# Designing a minibinder against a DUF5678 protein

The target is a DUF5678 domain-containing protein from Gammaproteobacteria, and the sequence shown may be one domain of it. Its binding site combines helical surfaces, a strand and neighbouring loops. All structures and binding outcomes here are computed, not measured.

Target sequence: MNAKKEVDDNFNFFKTQLSDFKKNHLNQYALLHKKQVSGFYESENDAIQIGMKDYGEGCFSVQKVASTNIELGYQSYVIF

Starting binder, 68 residues: SQELINRLMDILLKMQFVQNYINQMIRYIEQQGGGENAEERIEKYRQIYKEWMSELEEEEEEVLKKLQ

The binder's first helix supplies most of the starting interface. Its L13 and F17 lie against target F11, while its Q24, M25 and Y28 cover the region around target I48, M52 and F60. Salt bridges reach target K4, D8, K15, E44 and E57. Each mutant is made from, and compared with, the baseline, meaning the best design so far.

## D10E/E55D

Predicted binding is essentially unchanged by D10E/E55D, so the baseline stays. Binder E10 keeps the salt bridge to target K15 and also touches target F11, while binder D55 still pairs with target K4. Both charge pairs seem to tolerate a small change in side-chain length.

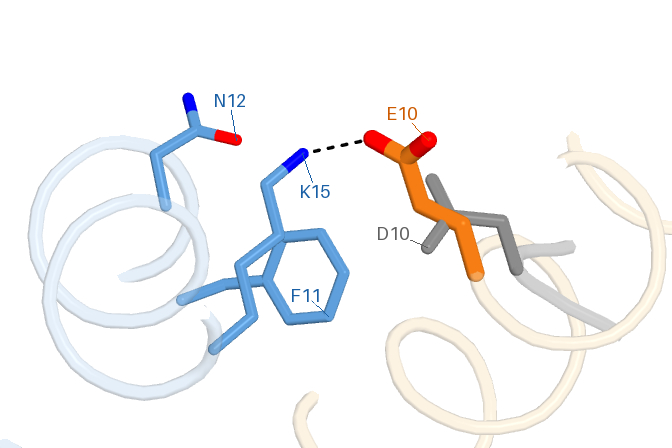
D10E, with the old side chain in gray, the new one in orange and target F11, N12 and K15 in blue. Throughout, dashed lines are the polar contacts of just the one model drawn; the text counts only contacts that most of the models share.

## Q24Y/R27K

With Q24Y/R27K, predicted affinity falls. Binder Y24 preserves the hydrogen bond to the backbone of target V62 but loses the one to target E44. Binder K27, although still positive, does not maintain arginine's salt bridge to that same glutamate. Leaving target E44 without either partner plausibly explains the decline.

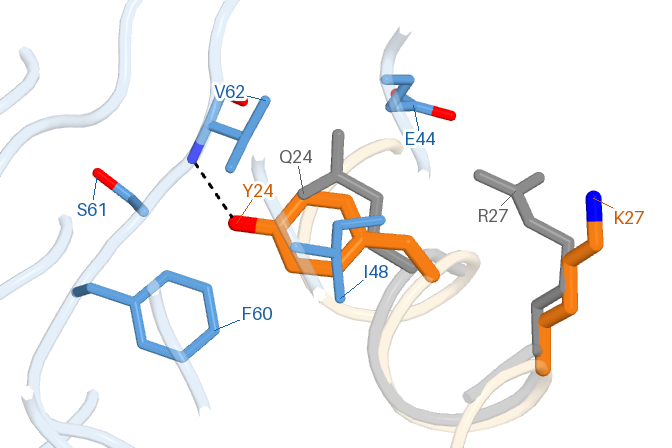
Q24Y/R27K beside target E44, I48 and V62.

## Y21R/Q24M

Y21R/Q24M greatly reduces predicted binding, and the binder can no longer be placed reliably. In the baseline, binder Y21 rests on target V7, and binder Q24 hydrogen-bonds to target E44 and V62. Putting a charge beside valine and removing an amide could both hurt, but there are no dependable new contacts to check.

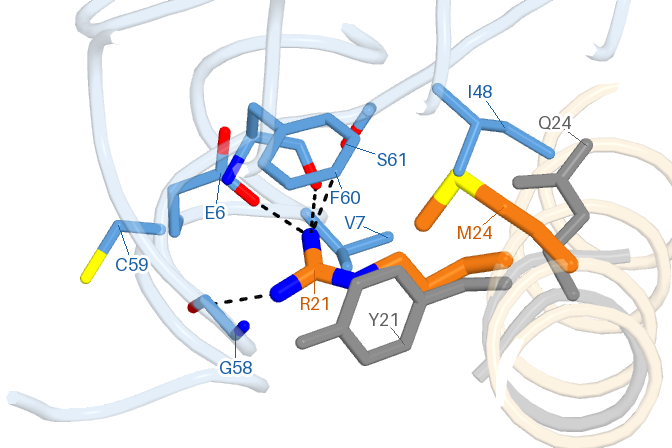
Y21R/Q24M near target V7, I48 and F60.

## Y28R/Y45L

Predicted affinity drops sharply for Y28R/Y45L, with no trustworthy bound arrangement. The mutant gives up the binder ring lying on target I48, Q49 and M52, along with the tyrosine that hydrogen-bonds to target E57. Either loss may matter.

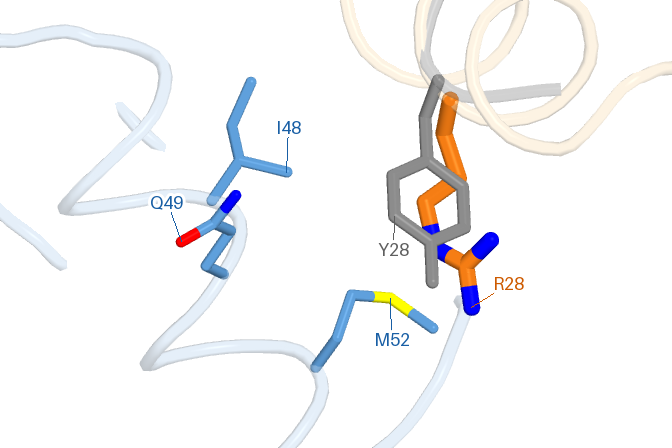
Y28R with target I48, Q49 and M52.

## I5M/F17R

I5M/F17R decreases predicted affinity. Binder position 5 has no persistent contact before or after. Binder F17 sits among target N10, F11, F14 and Q63, whereas arginine keeps only F11 of these and pairs with target D8. The binder shifts, and its D10 loses target K15. The new salt bridge appears to be poor compensation for aromatic packing.

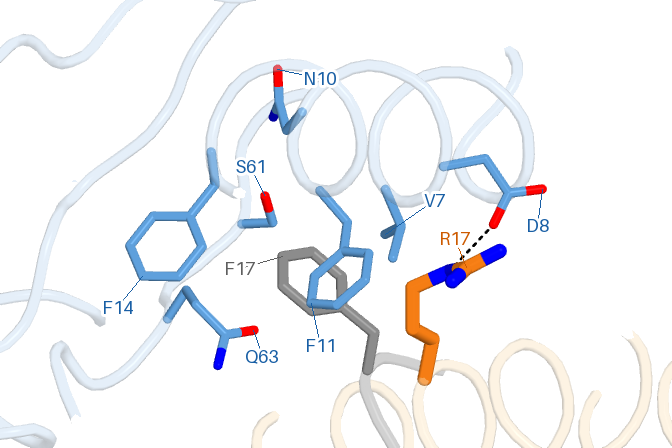
F17R among target D8, N10, F11, F14 and Q63.

## I5N/Y28W

Predicted binding improves with I5N/Y28W, which becomes the baseline. Binder N5 makes no lasting contact, and W28 retains only target M52 of tyrosine's partners. The binder repositions, however: its Y21 hydrogen-bonds to the backbone of target G58 and touches target A3, and its M9 reaches target I70. The benefit may come from this new seating, though neither substitution is tested alone.

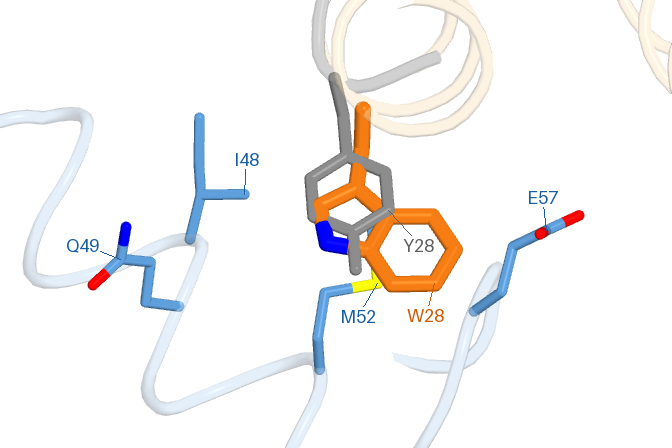
Y28W beside target I48, Q49, M52 and E57.

## M9E/M25Q/Y49H

M9E/M25Q/Y49H raises predicted affinity, and all three substitutions are carried forward. Binder position 9 moves from target I70 to Y74, while position 49 stays off the interface. Binder Q25 trades methionine's broad packing on target M52, E57, G58 and F60 for packing and a backbone hydrogen bond at G58. An amide plausibly suits this loop, since glycine leaves its backbone accessible. Binder Y21 and W28 also gain target F60 and I48, respectively.

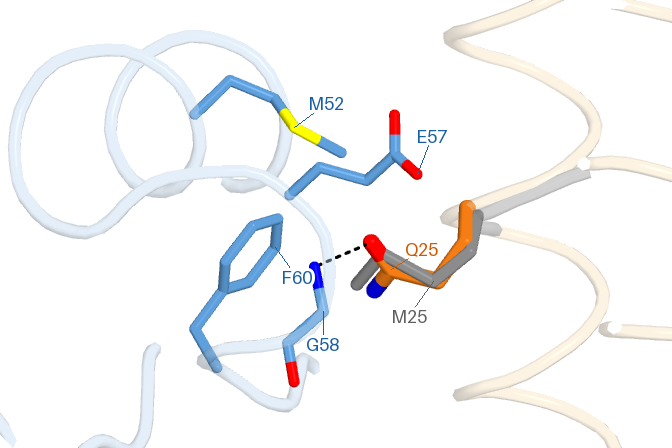
M25Q with target M52, E57, G58 and F60.

## E9I/L13I

Predicted binding is reduced by E9I/L13I. Binder position 9 leaves target Y74 for N69, and binder I13 keeps target F11 while adding L72. The hydrogen bond from binder Q16 to target Q63 disappears. These mixed changes offer no clear cause.

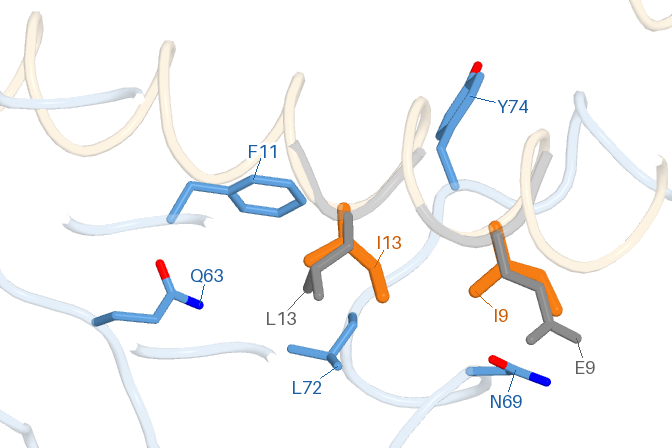
E9I/L13I near target F11, N69, L72 and Y74.

## L13F/F17E/Q25H

For L13F/F17E/Q25H, predicted affinity falls steeply. Binder F13 and H25 both pack more widely than their predecessors, and histidine keeps the bond to target G58. Binder E17, however, retains only target V7 and F11 from phenylalanine's extensive contacts, and polar links to target D8 and Q63 vanish elsewhere. A carboxylate in this largely nonpolar patch is the likeliest problem.

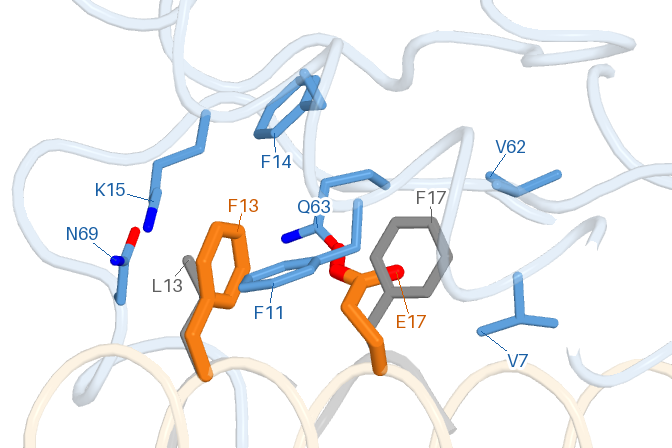
L13F and F17E among target V7, F11, F14 and K15.

## Q16R/Q31M

Q16R/Q31M brings a large decrease in predicted affinity. Binder R16 gives up glutamine's hydrogen bond to target Q63 and only grazes target L72 and G73. Binder position 31 remains at the fringe, near target N45. Such modest contact changes do not explain the size of the loss.

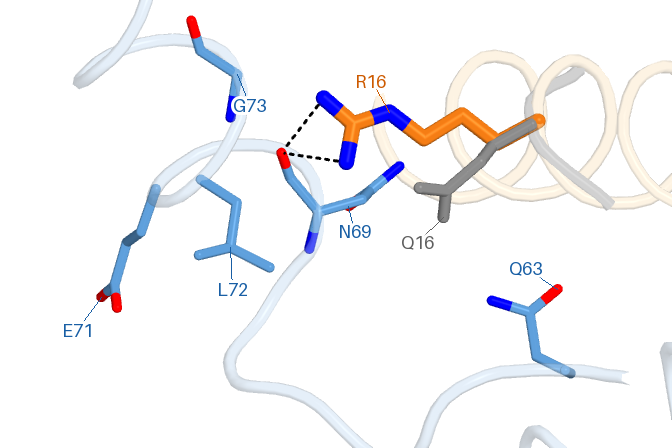
Q16R beside target Q63, L72 and G73.

## E9D/L13S/Y45R

Predicted affinity decreases with E9D/L13S/Y45R. Binder S13 and the backbone of D9 both hydrogen-bond to target Y74, and binder R45 replaces a hydrogen bond to target E57 with a salt bridge. Meanwhile, packing on target F14 and by binder Q25 on target G58 is lost, as is binder Q16's bond to target Q63. The new polar links may not repay the loss of leucine's bulk beside target F11.

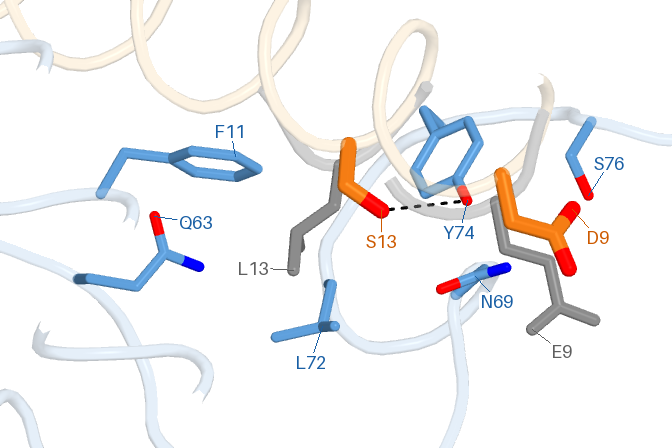
E9D and L13S with target F11, Y74 and S76.

## D10S/V18P/Q25L

D10S/V18P/Q25L leaves predicted binding much reduced and the complex poorly defined. The substitutions remove the acid that pairs with target K15 and the amide that bonds to target G58. Binder V18 only brushes target V7, but proline lacks a backbone NH and may distort the main binding helix.

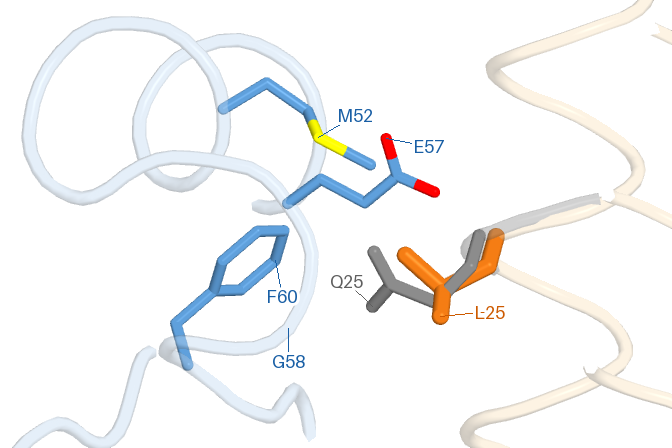
Q25L near target M52, E57, G58 and F60.

## L12M/Q25Y/W28F

A large fall in predicted affinity follows L12M/Q25Y/W28F. Binder M12 adds target Y77 to its contact with Y74, and binder F28 keeps target I48 and M52. Binder Y25 packs broadly and bonds to the backbone of target G58, C59 and F60. Yet binder Q24 loses its bond to target E44, and binder I29 leaves target E57. Tyrosine may displace its neighbours, but the contacts do not readily account for so large a decline.

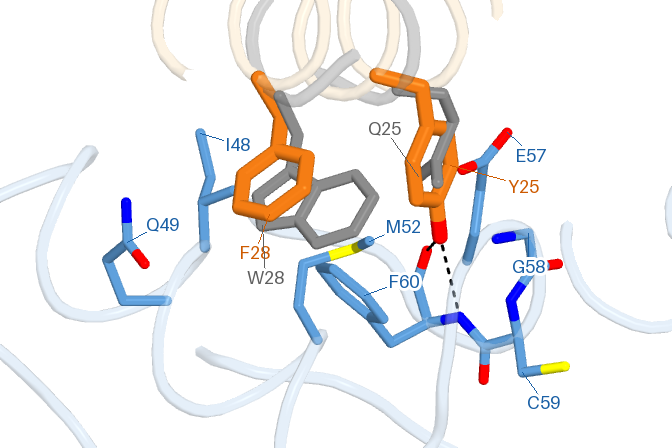
Q25Y and W28F beside target I48, M52, G58 and F60.

## Q24Y/Y45N

Q24Y/Y45N leaves predicted binding about the same and is not adopted. Binder Y24 exchanges hydrogen bonds to target E44 and V62 for one to the backbone of target F60, with wider packing that includes target M52. Binder N45 no longer reaches target E57. Gains and losses may cancel, or both substitutions may simply be tolerated.

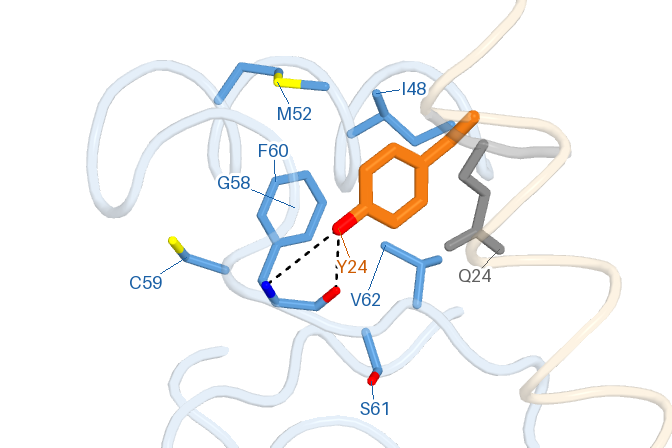
Q24Y among target I48, M52, F60 and V62.

## E9K/W28I

Predicted affinity falls with E9K/W28I. Binder K9 still touches target Y74, and binder I28 keeps target I48 and M52 while adding F60. Hydrogen bonds even appear elsewhere, so the contacts leave the result unexplained. The charge reversal and the loss of a broad aromatic surface are both candidates.

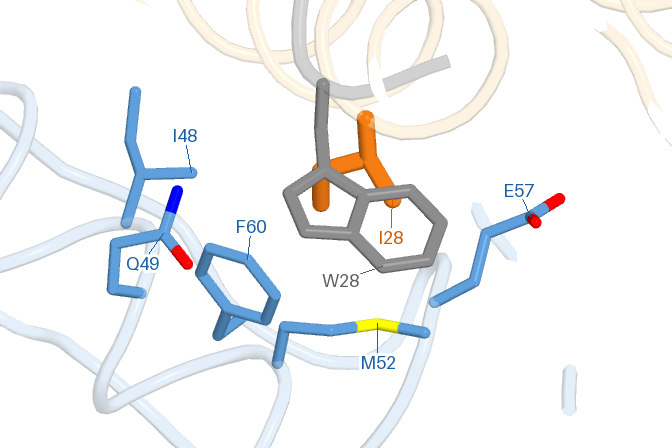
W28I with target I48, M52 and F60.

## K14F/F17L/E55R

K14F/F17L/E55R severely reduces predicted binding, and no convincing binding mode emerges. The mutant removes the binder's salt-bridge partners for target D8 and K4, potentially setting arginine against that lysine. It also shrinks the binder's extensively packed residue 17. The three effects cannot be separated.

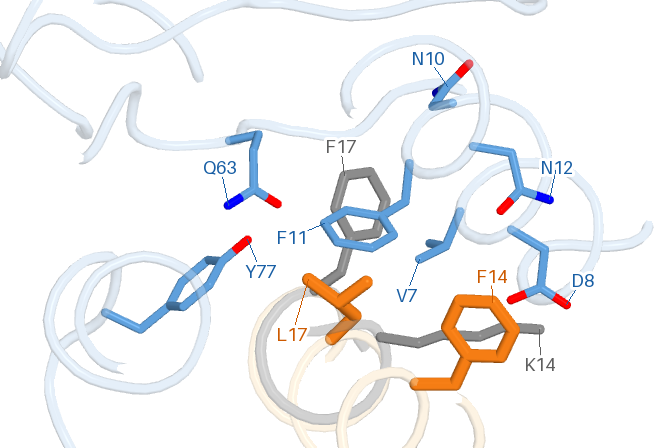
K14F and F17L near target V7, D8, F11 and Q63.

## L8I/L13F

Predicted affinity rises with L8I/L13F, making it the new baseline. Binder position 8, previously disengaged, now meets target Y77. Where binder L13 touches only target F11, phenylalanine also reaches target F14, L72 and Y74, an environment that seems suited to a ring. Binder N5 and L67 engage target I79, and binder E9 bonds to target S76. The improvement comes despite binder Q16 losing its bond to target Q63 and binder F17 losing target F14. It suggests that the earlier decline involving L13F arose from the accompanying substitutions.

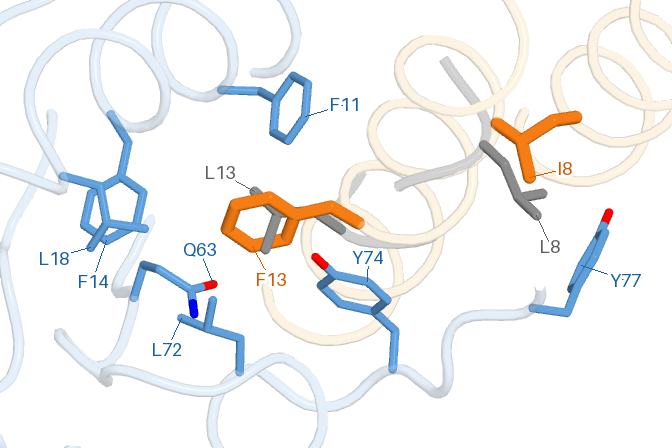
L8I/L13F among target F11, F14, L72, Y74 and Y77.

## The resulting design

The best design overall carries I5N/L8I/M9E/L13F/M25Q/Y28W/Y49H. Its predicted binding is greatly improved over the start, and its interface is modelled with confidence.

Final sequence: SQELNNRIEDILFKMQFVQNYINQQIRWIEQQGGGENAEERIEKYRQIHKEWMSELEEEEEEVLKKLQ

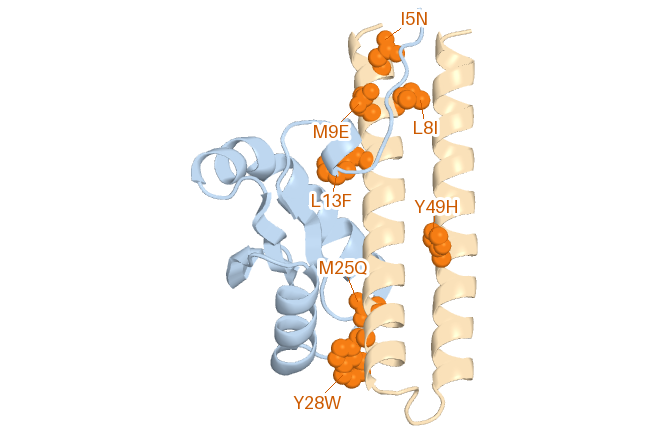
The final complex, with the target pale blue, the binder pale orange and side chains that differ from the start as orange spheres.

## What this target wants from a binder

The predictions favor aromatic side chains along the binder's first helix: F13 and F17 around target F11, Y21 between target V7 and F60, and W28 on target I48 and M52. Binder I8, L12, L64 and L67 add nonpolar packing on the target's C-terminal loop, and binder W52 covers target A3, K4 and V7.

The favored polar groups have specific partners. Binder Q25 bonds to the backbone of target G58, binder E9 to target Y74 and S76, and binder Q24 to target E44 and V62, although tyrosine at 24 is tolerated in one combination. Binder D10, K14, R27, R41 and E55 complement target K15, D8, E44, E57 and K4, respectively.

The predictions disfavor mutants that put a charge at binder position 17, add proline to the first helix, replace Q25 with leucine or a ring, or remove these salt bridges. Because substitutions always come in groups, each positional preference is an inference. Extra contacts alone are an unreliable guide, since several mutants gain them while predicted affinity falls.